Minibinder design against a mismatch-specific DNA glycosylase

The target is a mismatch-specific DNA glycosylase from Pseudomonadota.

Target sequence: MNRAHVLPDVLQTGLVTVFCGSAVGFTSARVGAYYAQGGNRFWAVLHEAGFTDRQLRPDEYPLVSGYGLGLTDLAKYEFGNDADLSTEAYQSSALRKKIERYRPRFLAFTAKTPARVFLREQFGATLAAGPEGYGLQPHAIAGTRLWVLPSTSGRAKTFWRPQPWRELAELHRAERERTTGT

Starting binder: MNKKEALDFFSGFYYDFMEDNGLEADEKTLKKKKAKFEKELDKIGDEFTDKQVIVIALTVLNELLK

The predicted pose of the binder on its target:
């Protein structure tokens, strides 16, 4: 029996950057929108870094595709604390297949935890410790470059580093200009 | 992976998890959580898949978010 996704993916061909987190938190699952927890700065950071031309509300998350952006998670069927998750919760192979299908320029993990899981399971690799773990990774999936971003969670304020977000935004915008030919 | 490899994985994973969640990492907390992690591994056996190790590690570490 297939369990229903907690949130649908925002994925299609032609996207430039796809963001991937671990699993949906309690608030996001309750309201049915990505990054909806109070204090999470994901939507503000997207605007401030230049991915979007205004700060989108969480319930507007389907609109990200118009900016060349996608959204997914490693765990599509479960939410909340990891203590409640089954051994099947994190589906790195399913994510890999989606990336092979849709072929965005970048797959960007929105925290170290999902990145460490994916890199271990798909490449046998170890994410670099400390700030060196953020940014571009040496691995790719069918030409899609992998990127690791600092968490936008309100809990992570002490360790906030805007530079990996800003750098990816510059690459995202450059790729959009190239592909739209304006 | 064997138990030694899993314990080494847990140590590295602990520091990244703490950073993602804005928690100050220290060796005393690592030692406590590593012991709990090992106890959970012992319930399974002597060899582990990557997924078993990752799920158990996250389960143990997520207790710090409560």
């Amino acid at each position: 029996m297939n369990r229903a996704h907690v949130l649908p993916d925002v994925l299609q061909t032609g996207l430039v950057t796809v963001f991937c987190g671990s699993a949906v938190g309690f608030t996001s699952a309750r309201v049915g929108a990505y990054y909806a927890q109070g204090g999470n700065r994901f939507w503000a950071v997207l605007h401030e870094a230049g991915f979007t031309d205004r700060q989108l509300r969480p319930d507007e998350y389907p609109l990200v595709s118009g900016y060349g952006l996608g959204l997914t998670d490693l765990a599509k069927y479960e939410f909340g604390n990891d203590a409640d998750l089954s051994t099947e919760a994190y589906q790195s192979s399913a994510l890999r297949k989606k990336i092979e299908r849709y072929r965005p320029r970048f797959l960007a993990f929105t925290a170290k935890t999902p990145a460490r899981v994916f890199l271990r399971e798909q490449f046998g690799a170890t994410l670099a410790a400390g700030p060196e773990g953020y940014g571009l990774q040496p691995h790719a999936i069918a030409g899609t470059r992998l990127w690791v971003l600092p968490s936008t969670s309100g809990r992570a304020k002490t360790f906030w580093r805007p530079q990996p977000w800003r750098e990816l935004a510059e690459l995202h915008r450059a790729e959009r200009e190239r592909t739209t030919g304006t | 992976m064997n138990k030694k490899e899993a314990l080494d994985f847990f140590s590295g994973f602990y520091y990244d998890f703490m950073e993602d969640n804005g928690l100050e990492a220290d060796e005393k907390t690592l030692k406590k959580k590593k012991a709990k992690f090992e106890k959970e591994l012992d319930k399974i056996g002597d060899e582990f898949t990557d997924k078993q190790v990752i799920v158990i590690a996250l389960t143990v570490l997520n207790e710090l978010l409560k």

All structures and outcomes here come from computational prediction, not from experiment.

Step 1. M1->F and D16->E. The binder's M1 grazes target R120, while D16, in helix 1, forms salt bridges with target K112 and R116. With both swaps introduced, predicted affinity falls sharply. No reliable bound arrangement emerges. Glutamate's extra length may misplace the charge, but either swap could be responsible.

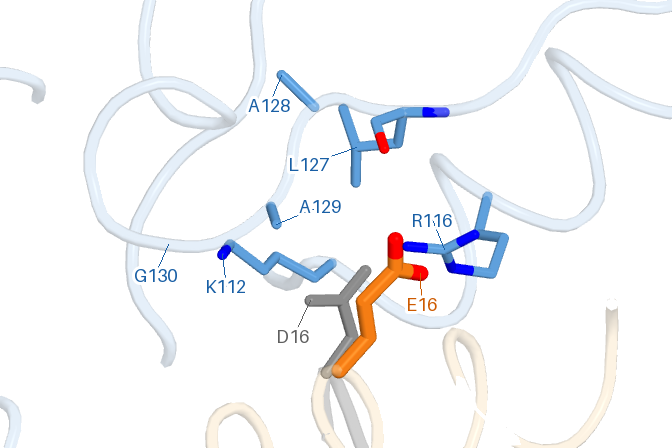
D16->E laid onto the earlier pose near target K112 and R116, with the old side chain gray, the new one orange and target residues blue. Only one of the repeated predictions is pictured each time, with dashes for its possible hydrogen bonds; the text goes by what most predictions agree on, which may be fewer bonds.

Step 2. G12->A. This helix 1 glycine lightly brushes target R116. If alanine is introduced, the computed verdict for binding is a large improvement, and the variant becomes the baseline. A12 still only grazes R116, though binder F17 now meets target T113. Alanine probably steadies the helix while adding little bulk.

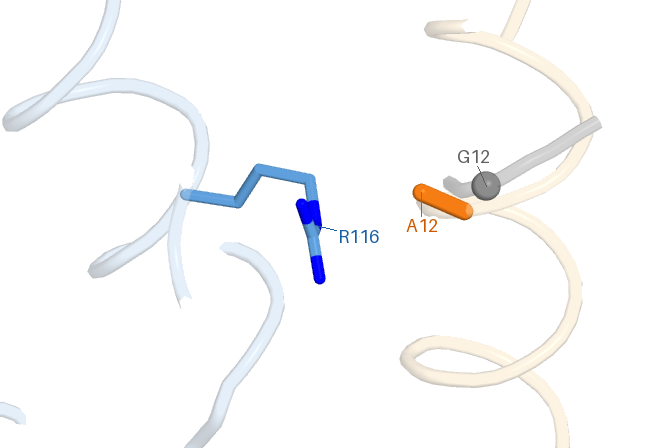
G12->A beside target R116.

Step 3. D20->E and K51->R. Binder D20, in helix 1, touches target A111 and hydrogen-bonds to K112, T113 and S151. Binder K51, in helix 3, touches target T87, bonds to the Y90 backbone and pairs with E121. Flagging this pair: probably far looser than the baseline. R51 keeps those partners, but E20 loses A111, T113 and S151 while gaining a backbone bond to A156. The disrupted network is the likelier cause, though neither swap is isolated.

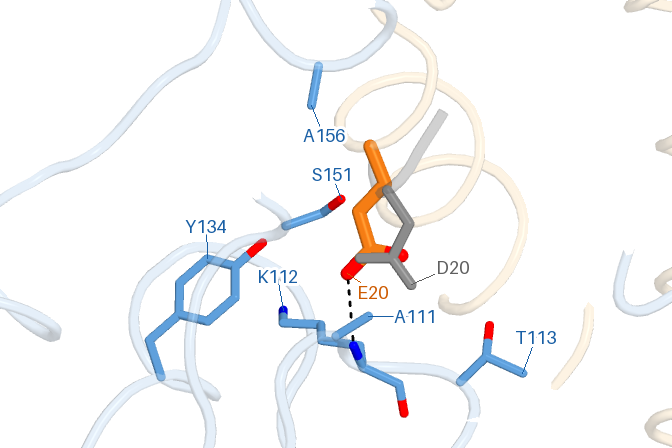
D20->E near target A111, K112, T113, S151 and A156.

Step 4. F13->N. Binder F13, in helix 1, rests against target T113, R116 and V117. The variant will presumably show much weaker binding than the baseline. The complex cannot be modelled with confidence, plausibly because a small polar amide covers this largely nonpolar patch poorly.

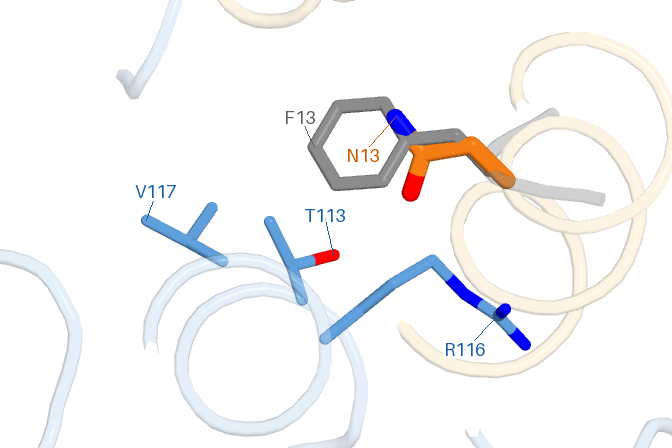
F13->N facing target T113, R116 and V117.

Step 5. L23->F and K66->Q. Binder L23, in a loop, skims target F159, and terminal K66 has no lasting target contact. Summary for the pair: a predicted improvement, and both swaps enter the baseline. F23 lightly touches target R155 and F159, while Q66 stays clear. The ring may cover this edge better, but such faint contacts do not settle which swap helps.

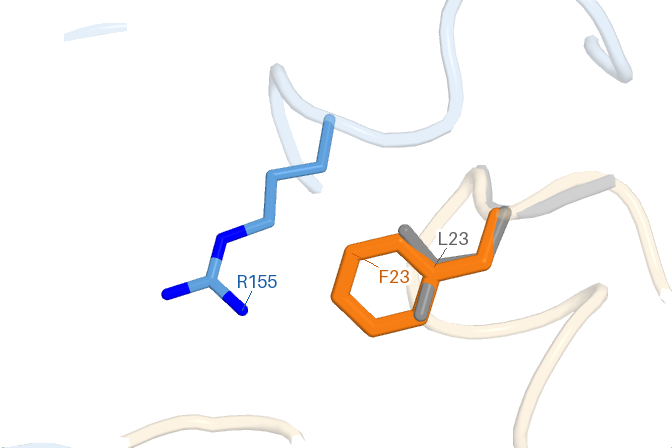
L23->F beside target R155.

Step 6. D20->T and G22->Q. Binder D20 holds its network around target K112 and T113, and loop residue G22 brushes target R155, A156 and F159. With these swaps, modelled association seems to deteriorate badly. Q22 adds hydrogen bonds to the target backbone at S153 and A156. T20 keeps a bond to T113 but loses those to the K112 and T113 backbone. That loss may outweigh the additions, although replacing a flexible glycine could also cost.

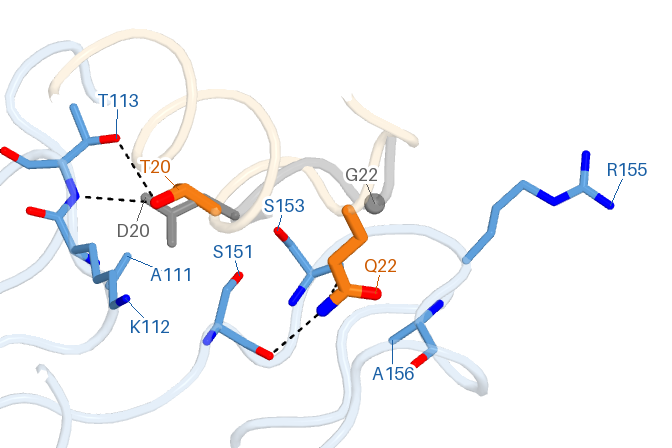
D20->T and G22->Q near target K112, T113, S153 and A156.

Step 7. I54->Y. Binder I54, in helix 3, lies against target V117 and E121. With tyrosine introduced, predicted affinity falls. Y54 hydrogen-bonds to the V117 backbone but loses the E121 contact, and binder K51 loses its bond to target Y90. The larger ring probably disturbs a spot that suits a compact hydrophobe.

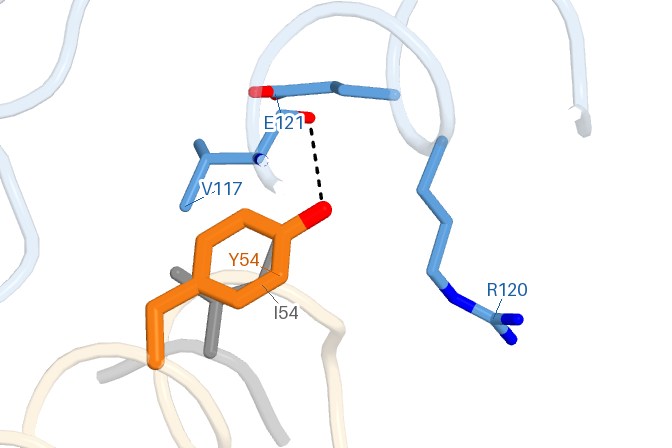
I54->Y near target V117, R120 and E121.

Step 8. L58->V. Binder L58, in helix 3, leans on target Y90. If valine is introduced, the computed verdict for binding is severe impairment. V58 still touches Y90, while binder F13 and F17 lose target V117 and T113, respectively. The contacts leave the size of the drop unexplained; valine's shorter reach and poorer helix propensity may contribute.

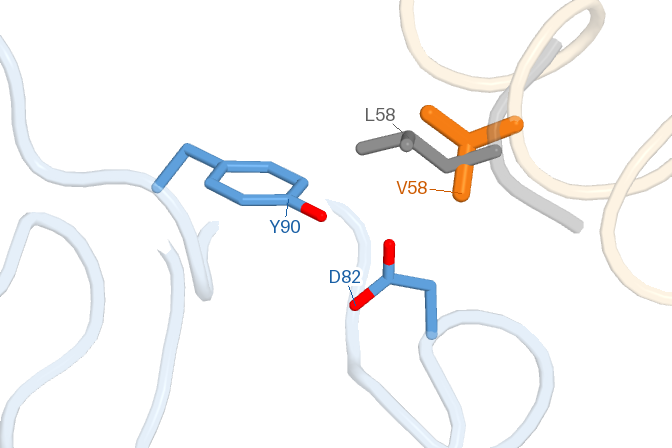
L58->V near target D82 and Y90.

Step 9. F13->L. Binder F13 covers target T113, R116 and V117. Flagging F13->L: probably tighter than the baseline, which it replaces. L13 keeps T113 and R116 but gives up V117. Binder D16 regains a salt bridge to target K112, and M1 settles against target R120. Leucine stays hydrophobic, and its smaller size may let its neighbors seat better.

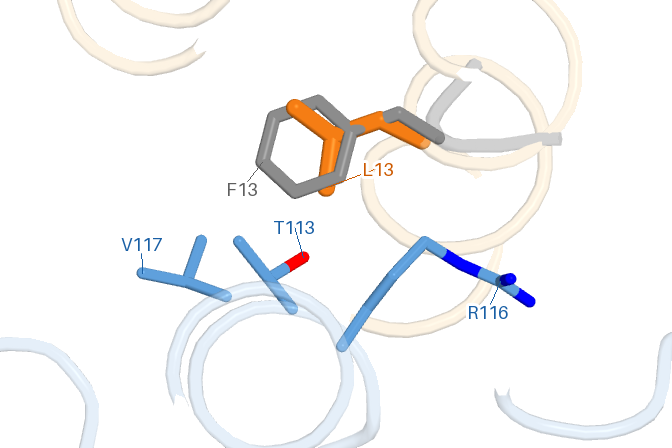
F13->L facing target T113, R116 and V117.

Step 10. A12->Y. Binder A12 now sits against target R116. The variant will presumably show far weaker binding than the baseline. The prediction yields no dependable placement of the binder, which suggests there is room here for a methyl group but not a ring.

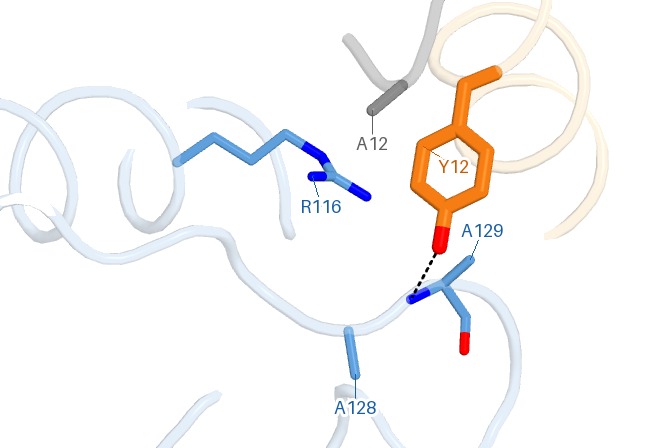
A12->Y near target R116, A128 and A129.

Step 11. A12->W and D50->Q. Binder A12 contacts target R116, and D50, in helix 3, forms a salt bridge with target R120. Summary for the pair: a major predicted setback. Again, no trustworthy complex appears. Tryptophan may crowd the site as tyrosine seems to, and glutamine removes the charge facing R120, so either could suffice.

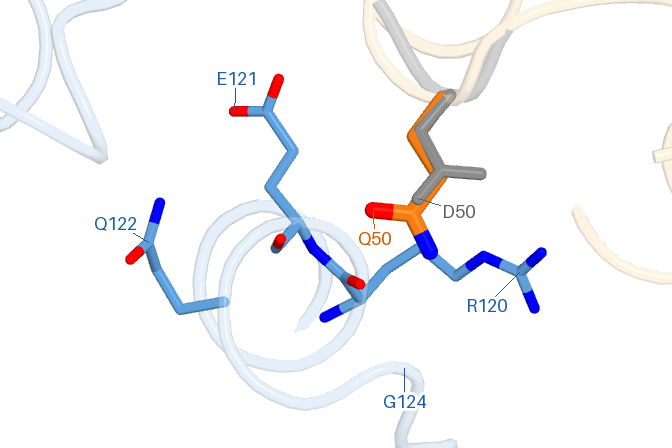
D50->Q laid onto the earlier pose near target R120 and E121.

Step 12. D50->A and I54->T. Binder D50 pairs with target R120, and I54 contacts target V117 and E121. With these swaps, modelled association seems to deteriorate greatly. A50 loses R120 and only skims E121. T54 keeps V117 and hydrogen-bonds to E121, but binder K51 loses its salt bridge there. One new hydrogen bond probably cannot repay two lost ion pairs.

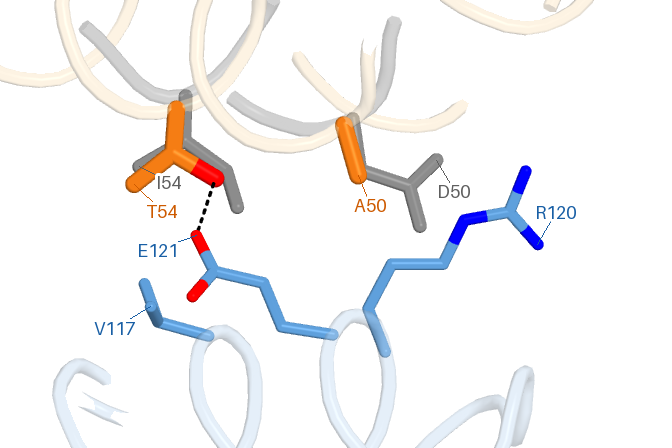
D50->A and I54->T near target V117, R120 and E121.

Step 13. L13->Y and N21->D. Binder L13 contacts target T113 and R116, while N21, at the end of helix 1, grazes target R155. With both introduced, predicted affinity falls steeply. Y13 reaches target V117, but the D16 bridge to target K112 and the M1 contact with target R120 vanish, reversing the gains of step 9. D21 only brushes R155 and A156. A bulky ring with a polar hydroxyl may fit poorly, though D21 could share the blame.

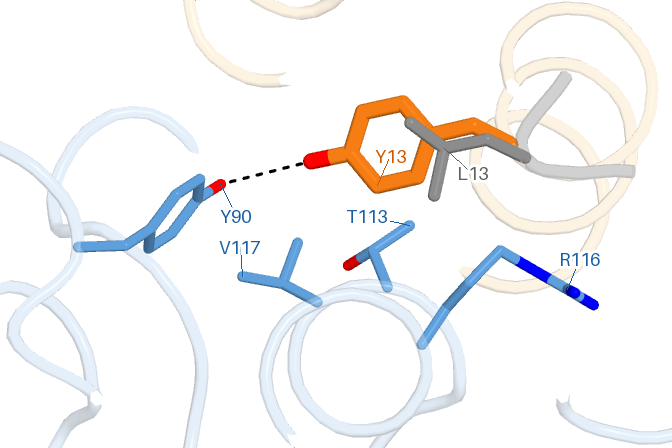
L13->Y near target Y90, T113, R116 and V117.

Step 14. D20->A. Binder D20 touches target A111 and hydrogen-bonds to K112, T113 and S151. If alanine is introduced, the computed verdict for binding is severe impairment. Only the bond from the binder's backbone to S151 survives, and binder D16 loses its bridge to K112. This lone swap points to the aspartate side chain as an anchor, consistent with steps 3 and 6.

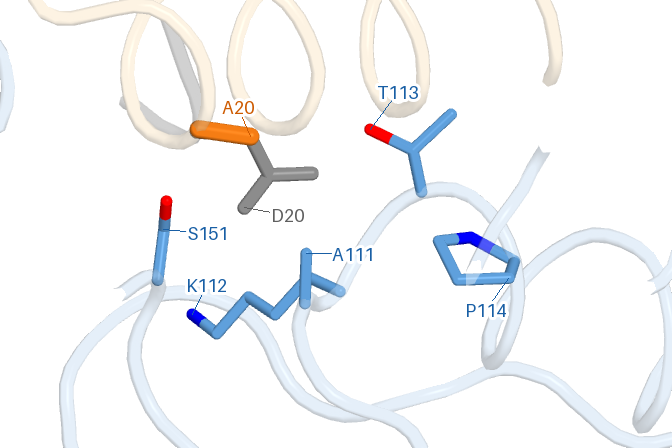
D20->A near target A111, K112, T113 and S151.

Step 15. D50->P and L58->S. Binder D50 pairs with target R120, and L58 rests on target Y90. Flagging this pair: probably much looser than the baseline. The binder shifts, both contacts disappear, and S58 meets target V24 instead. Binder D16 and K51 also lose their bridges to target K112 and E121. Losing a charge and a hydrophobe together likely unseats helix 3.

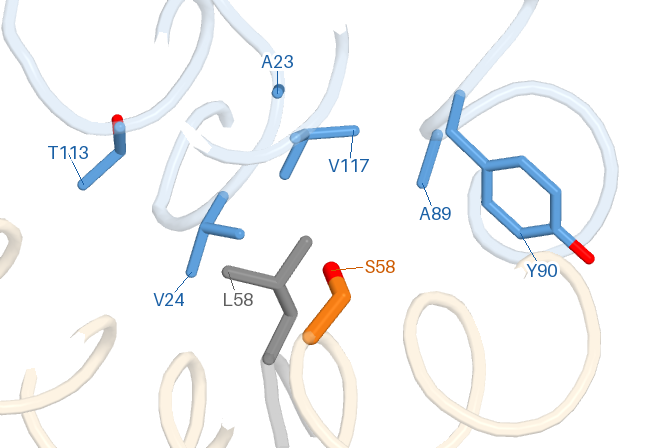
L58->S near target V24 and Y90.

The best design is the step 9 baseline, carrying G12->A, F13->L, L23->F and K66->Q. Its interface is confidently modelled, and it is predicted to bind far better than the start.

Final binder: MNKKEALDFFSALYYDFMEDNGFEADEKTLKKKKAKFEKELDKIGDEFTDKQVIVIALTVLNELLQ

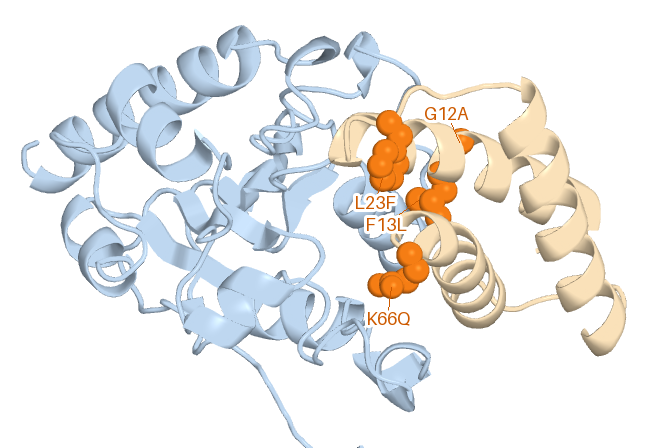
The final complex, with the target pale blue, the binder pale orange and the side chains that differ from the start as orange spheres.

Against this target, the predictions favor a helix 1 with acidic residues toward target K112 and R116, and compact nonpolar ones beside them. The clearest anchor is binder D20, whose short carboxylate side chain bonds to the target backbone at K112 and T113. Binder D16 and E19 supply salt bridges, though neither is tested alone. Position 12 favors alanine over glycine or large aromatics, and position 13 favors leucine over phenylalanine, with polar replacements best avoided.

On helix 3, the predictions favor keeping I54 against target V117 and L58 against target Y90. Binder D50 and K51 complement target R120 and E121, although both are only ever changed alongside other swaps. F23 near target R155 is favored only in combination with Q66. Avoid trading established salt bridges or snug hydrophobic packing for a new hydrogen bond.